The target was a SPOR domain-containing protein from Candidatus Woesearchaeota.

Target sequence: MTGLEKIVKGEFFIRFDEGMLKEEQARELLESAGIEIIYHYITGVYQVKVPEKDYDSAFSKLEEMKEKKYIKSIEPVYRTNAF

Starting nanobody, numbered sequentially: QVKLEESGGGLVQAGGSLRLSCAASGSISSFDMVGWFRQAPGKEREFVADIFIRSGRLYYADSVKGRFTIYRDNYKNTVYLQMNSLKPEDTAVYYCNAFNVNTVTDYWGQGTQVTVSS

Structure prediction before any mutation:
Amino acid sequence: MTGLEKIVKGEFFIRFDEGMLKEEQARELLESAGIEIIYHYITGVYQVKVPEKDYDSAFSKLEEMKEKKYIKSIEPVYRTNAF
Amino acid sequence: QVKLEESGGGLVQAGGSLRLSCAASGSISSFDMVGWFRQAPGKEREFVADIFIRSGRLYYADSVKGRFTIYRDNYKNTVYLQMNSLKPEDTAVYYCNAFNVNTVTDYWGQGTQVTVSS
């Protein structure tokens, strides 16, 4: 049925280009943009949260970093509501 | 417990092809991302390719773009890495990896050796 998996508004998976940024620099960029790091997977992917009130400006910064090749991927987070 | 098992590695001539498989004991539909990393002797582990399961989007390292293709087969519960136009620099142990946001859990396979002879 529908609704099993929904986009978690404001949460994204991000993979940085490791040749462009070290982990410390990646964390600083996210923090300076007001983006909260929820978790850093050992696979290298960051799960982040963009505040609702700053969503458009923070998301624009993420897209700019991807255009400049600092970010390899930005993917939405999905979550299944429990029954 | 979910386990990842790689296979399909081996010795191949430069210019040749191999297909790696990553089989999951659980459903690959439950992962948020499945991907491949590789590590050559004396080097750090590096990203090769991944697939984000929910969106279907594929991402590649620049060094393999155009030569490698990642794809999934839900029927066989497997993610594949098709490697074409192999070069000696592709020689490495290839690891399958994945994560699931709901359990906040990373999974990592044991690796499969790929050796490309000149």

Every structure and binding outcome here came from computation, with nothing measured experimentally.

## Variant 1

For binding to the target, F52S and Y59S in the binder's CDR2, with D106N in CDR3, were predicted to be harmful. Two aromatic rings and a charge were removed, but neither design could be placed reliably on the target, so contacts offered no explanation. The start remained the incumbent.

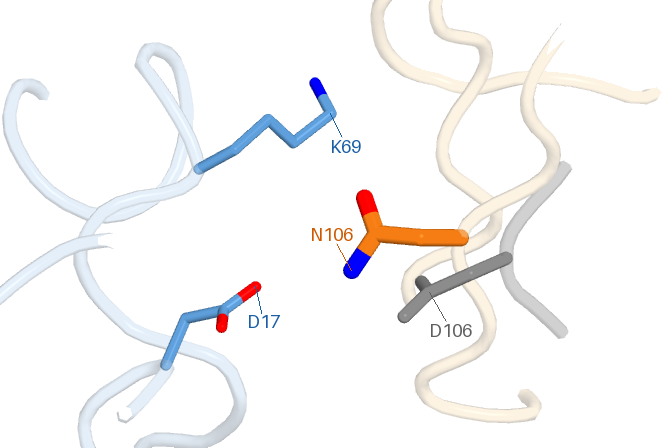
D106N near target D17 and K69, with the old binder laid onto the new pose (old side chain gray, new orange, target residues blue). These views use one predicted model apiece and draw its polar contacts as dashes; the text counts only contacts that most of the models share.

## Variant 2

Carrying D32N in CDR1 and N100S and N102D in CDR3, the binder improved in predicted binding and became the incumbent. A credible pose emerged: N32 lay against target F13 and hydrogen-bonded to the Y78 backbone. S100 and D102 both hydrogen-bonded to target T80, and D102 added a salt bridge to R79 and bonds to the T80 and N81 backbone. No edit could be credited alone.

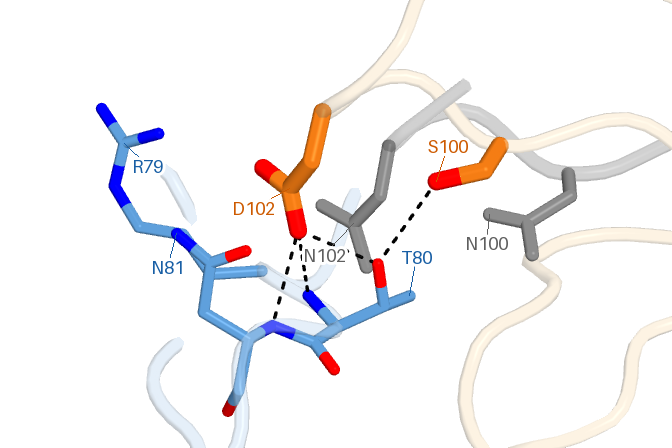
N102D and N100S beside target R79, T80 and N81.

## Variant 3

Judged against the incumbent, F52H, Y59R and S100Y greatly diminished modelled binding. F52 had rested on target F13 and V45, Y59 on R15 and K72, and S100 had bonded to T80; now no reliable pose remained. An arginine beside two positive target residues may have contributed.

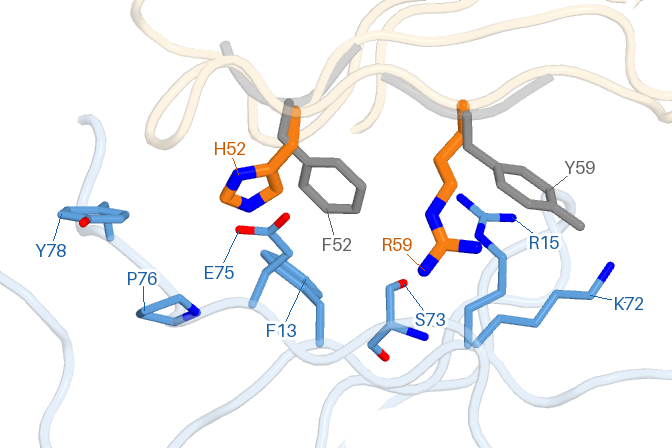
Y59R and F52H laid onto the earlier pose, near target F13, R15 and K72.

## Variant 4

With V101P in CDR3, predicted affinity was similar, and the incumbent stayed. Proline kept valine's contact with target V77 but traded F13 for packing and a backbone hydrogen bond with R79. Elsewhere, packing grew while bonds to target T80 and N81 were lost, so the changes perhaps cancelled.

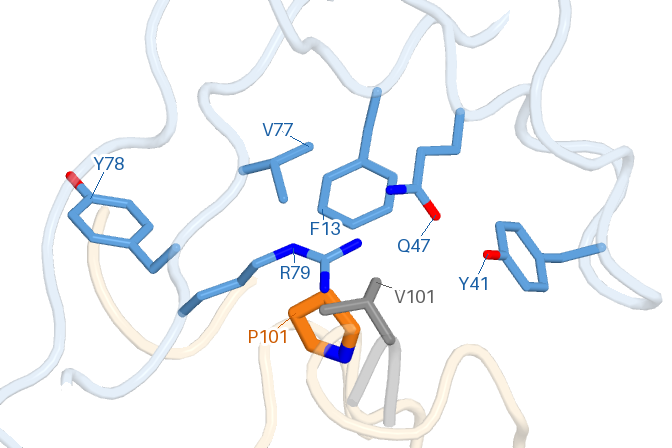
V101P among target F13, V77 and R79.

## Variant 5

In our computational screen, F99V in CDR3 was predicted to strengthen binding greatly, and it was kept. Phenylalanine had met only target Y41, whereas valine reached both Y41 and F13. Binder N32 and V101 also gained packing on target Y78, although two hydrogen bonds to T80 disappeared. The smaller side chain probably seated better against this aromatic patch.

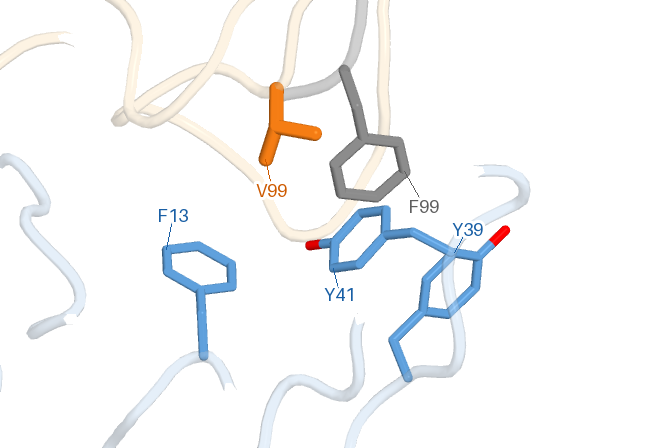
F99V beside target F13, Y39 and Y41.

## Variant 6

L58K, V99F and T105D together were very harmful to predicted binding. Position 58 made no lasting contact either way, and D105 lost threonine's faint touch on target Y41. Restoring phenylalanine cost position 99 its contact with target F13, and the pose shifted. Given variant 5, that reversal was the likeliest cause.

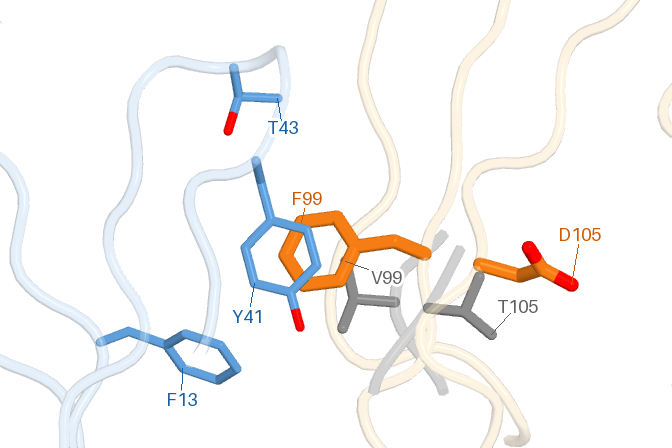
V99F and T105D near target F13, Y41 and T43.

## Variant 7

Carrying F31W, R57L and T105S, one edit per CDR, the binder improved in modelled binding, and all three went forward. R57 had touched target S73 and formed a salt bridge with E75; leucine simply leaned on E75. Position 31 still had no steady partner, and position 105 still only grazed target Y41. The bridge appeared dispensable, but the contacts did not explain the gain.

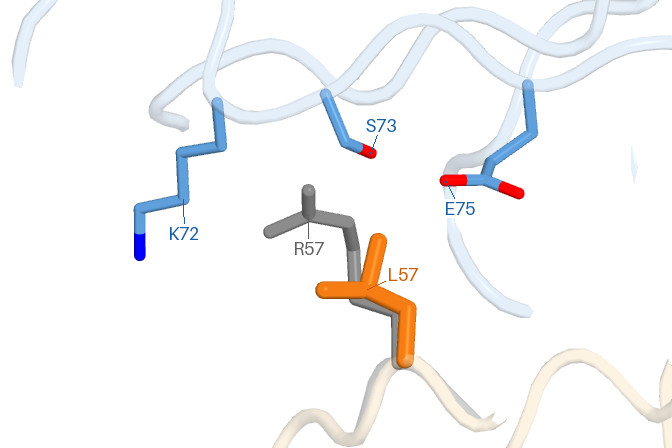
R57L beside target K72, S73 and E75.

## Variant 8

Judged against the incumbent, R54F in CDR2 diminished predicted binding. The ring kept contact with target Y78 but replaced a salt bridge to E5 with packing, while binder V101 moved from target E5 and Y78 to F13 and V77. In this background, the new packing apparently did not repay the lost charge pair.

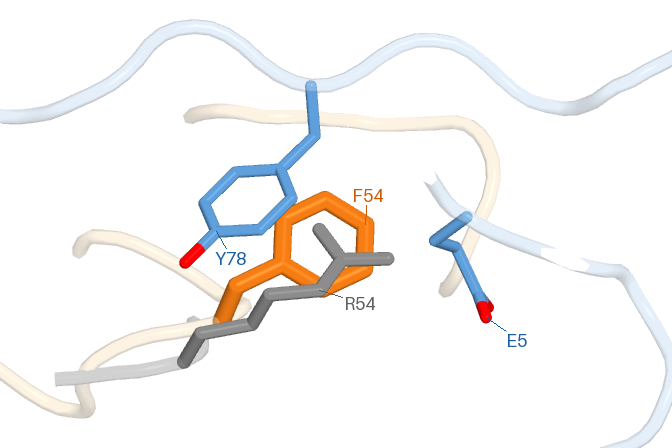
R54F with target E5 and Y78.

## Variant 9

With R54G, L57R and D102G, expected affinity was far lower. The glycines gave up the salt bridge to target E5 and a hydrogen bond to T80, and the pose shifted, gaining contacts with N81. R57 recovered its bridge to target E75, but two glycines may have left the loops too loosely anchored.

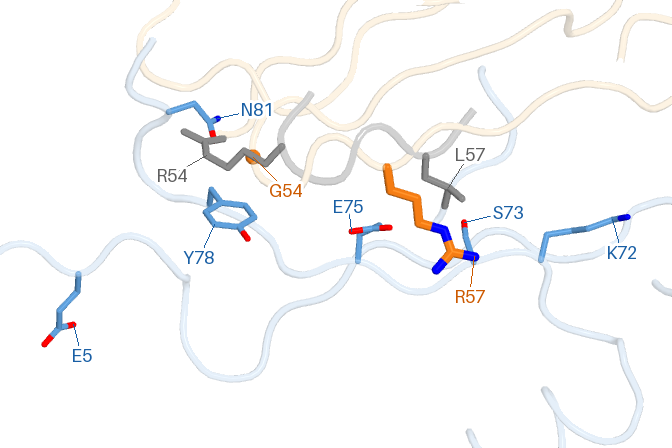
L57R and R54G near target E5, E75, Y78 and N81.

## Variant 10

S29L and M33L in CDR1, together with R54F, were predicted to strengthen binding, giving a new incumbent. L29 exchanged a hydrogen bond to target E5 for packing on T2, and L33 added target T43 to methionine's contact with V45. F54 again lost the salt bridge but now touched target T80 as well as E5 and Y78. Binder V2 and W31 also gained contact with target F83. Since R54F alone had hurt, its companions presumably outweighed its cost or changed its fit.

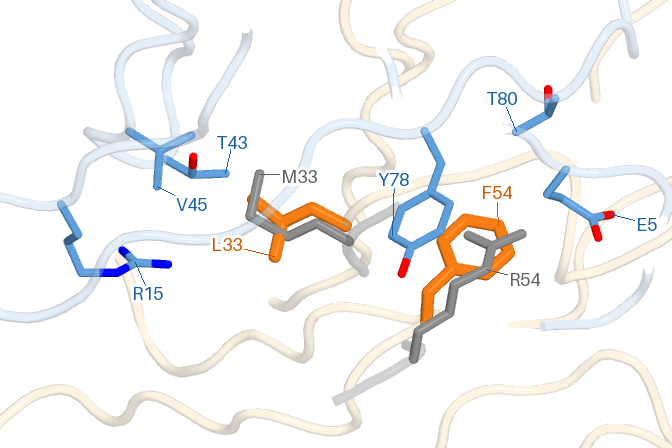
R54F and M33L with target E5, T43, V45, Y78 and T80.

## Variant 11

For binding to the target, the CDR3 edits V101I, D102E and T103M were computed to be harmful. I101 added target Q47, and M103 kept threonine's contact with F83. The longer E102, however, lost aspartate's bonds to the target's N81 and A82 backbone. Three enlarged neighbours may have fitted this loop less well, though none was tested alone.

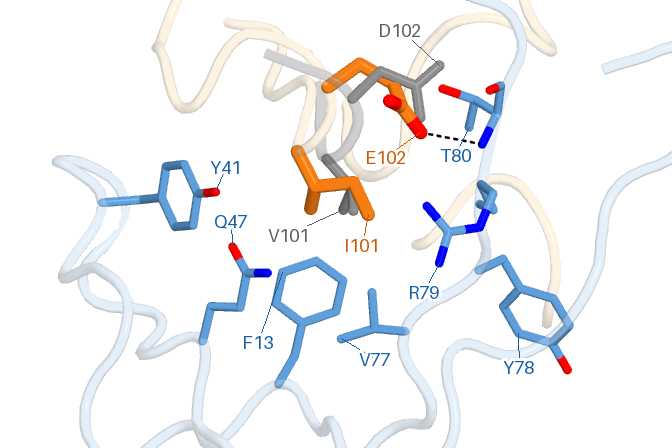
D102E and V101I near target F13, Q47, V77 and T80.

## Variant 12

Carrying D50L, Y59K and V99D, the binder was severely impaired in predicted binding and had no dependable pose. D50L removed CDR2's salt bridge to target R15, and Y59K put positive charge where tyrosine had met R15 and K72. V99D put an acid where valine had met target F13 and Y41. Each was a plausible mismatch.

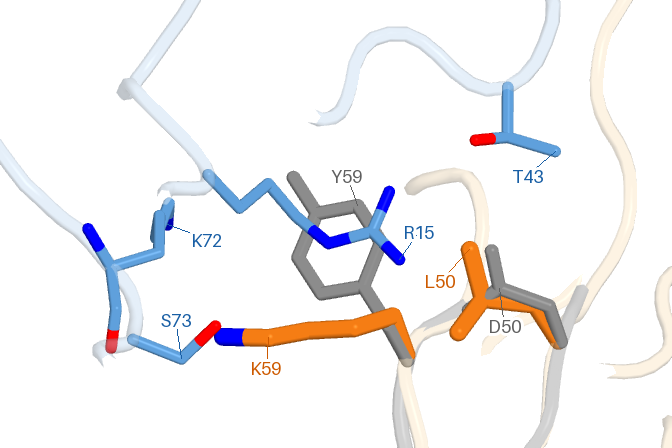
Y59K and D50L laid onto the earlier pose, near target R15, T43 and K72.

## Variant 13

Judged against the incumbent, F52I alone sharply diminished computed binding. Phenylalanine had spanned target F13 and E75, whereas isoleucine reached only E75. Binder V2 and W31 also let go of target F83. Hydrophobicity alone seemed insufficient here; the ring's reach and flat face probably mattered.

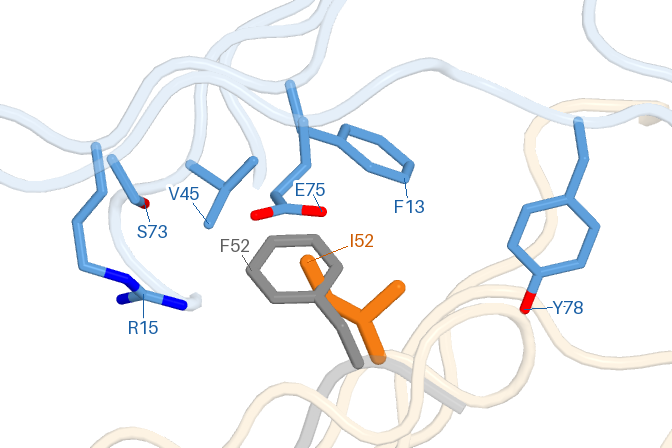
F52I beside target F13, V45 and E75.

## Variant 14

With L29G, L57I and S100L, predicted affinity was much lower. I57 still touched target E75, but G29 lost T2, and L100 lost serine's contact with F83. Binder V2 and W31 left F83 too, suggesting that less bulk at position 29, or more at 100, disturbed that cluster.

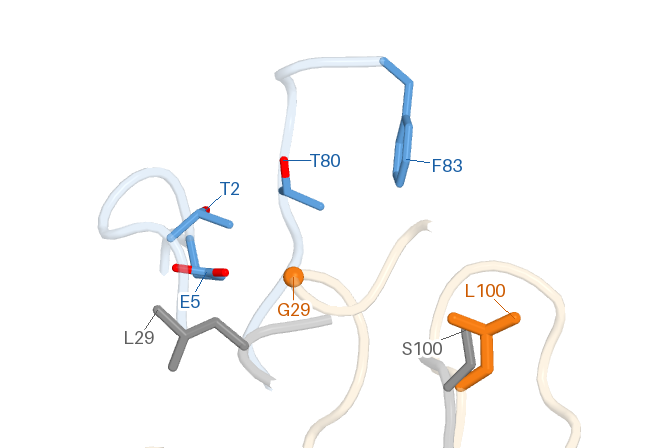
L29G and S100L near target T2, E5, T80 and F83.

## Variant 15

In our screen, D102T was predicted to leave binding about unchanged, so aspartate stayed. Threonine kept a hydrogen bond to target T80 while losing the packing and the bonds to the T80, N81 and A82 backbone. That larger network apparently added little beyond what a short polar residue could supply.

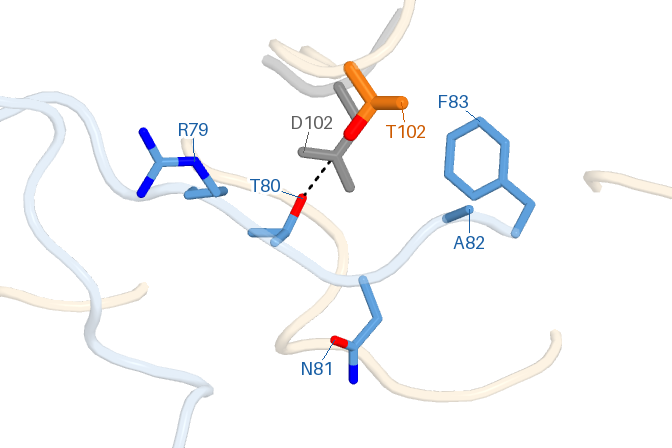
D102T beside target T80, N81, A82 and F83.

## Variant 16

S30L, F54G and S100A were harmful to modelled binding. L30 lost a backbone hydrogen bond to target T80, G54 surrendered the ring's packing on E5, Y78 and T80, and A100 lost F83. The thinner interface probably explained the decline, though the edits' shares could not be separated.

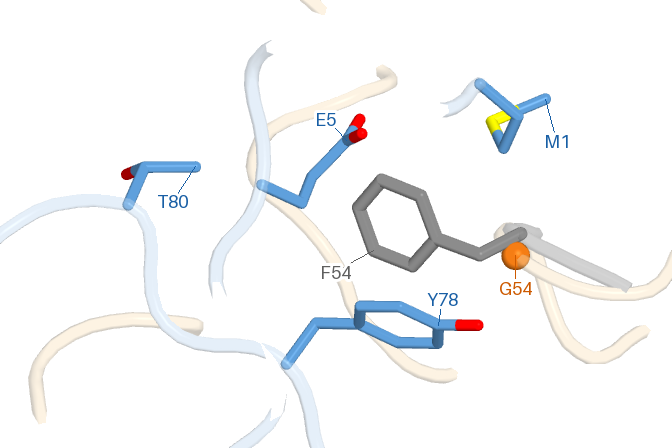
F54G near target M1, E5, Y78 and T80.

## The design and its lessons

The best design was variant 10, predicted to bind far better than the start. It carried S29L, F31W, D32N, M33L, R54F, R57L, F99V, N100S, N102D and T105S.

Final sequence: QVKLEESGGGLVQAGGSLRLSCAASGSILSWNLVGWFRQAPGKEREFVADIFIFSGLLYYADSVKGRFTIYRDNYKNTVYLQMNSLKPEDTAVYYCNAVSVDTVSDYWGQGTQVTVSS

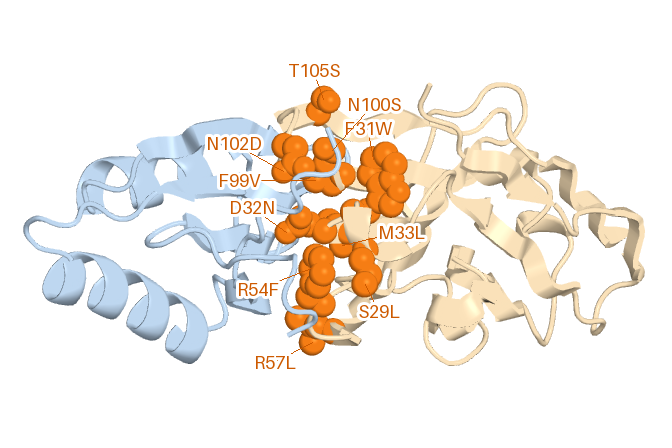
The whole final complex, target pale blue and binder pale orange, with side chains that differ from the start as orange spheres.

The predictions most clearly favored an aromatic ring at binder position 52, against target F13, and a compact hydrophobic residue at 99, against F13 and Y41. Single edits supported both. At 102, a short hydrogen-bonding side chain, aspartate or threonine, suited target T80.

On the less direct evidence of combined edits, they favored N32 at the target's Y78 backbone, D50 opposite R15, and Y59 across R15 and K72. They also favored leucines at binder positions 29, 33 and 57, and a small serine at 100, which joined V2 and W31 around target F83. At 54, arginine beat phenylalanine in isolation, and the ring advanced only alongside L29 and L33.

The predictions argued against losing the ring at 52, bulk or charge at 99 and, more tentatively, positive charge at 59, large residues at 100, and glycine in place of contacting side chains.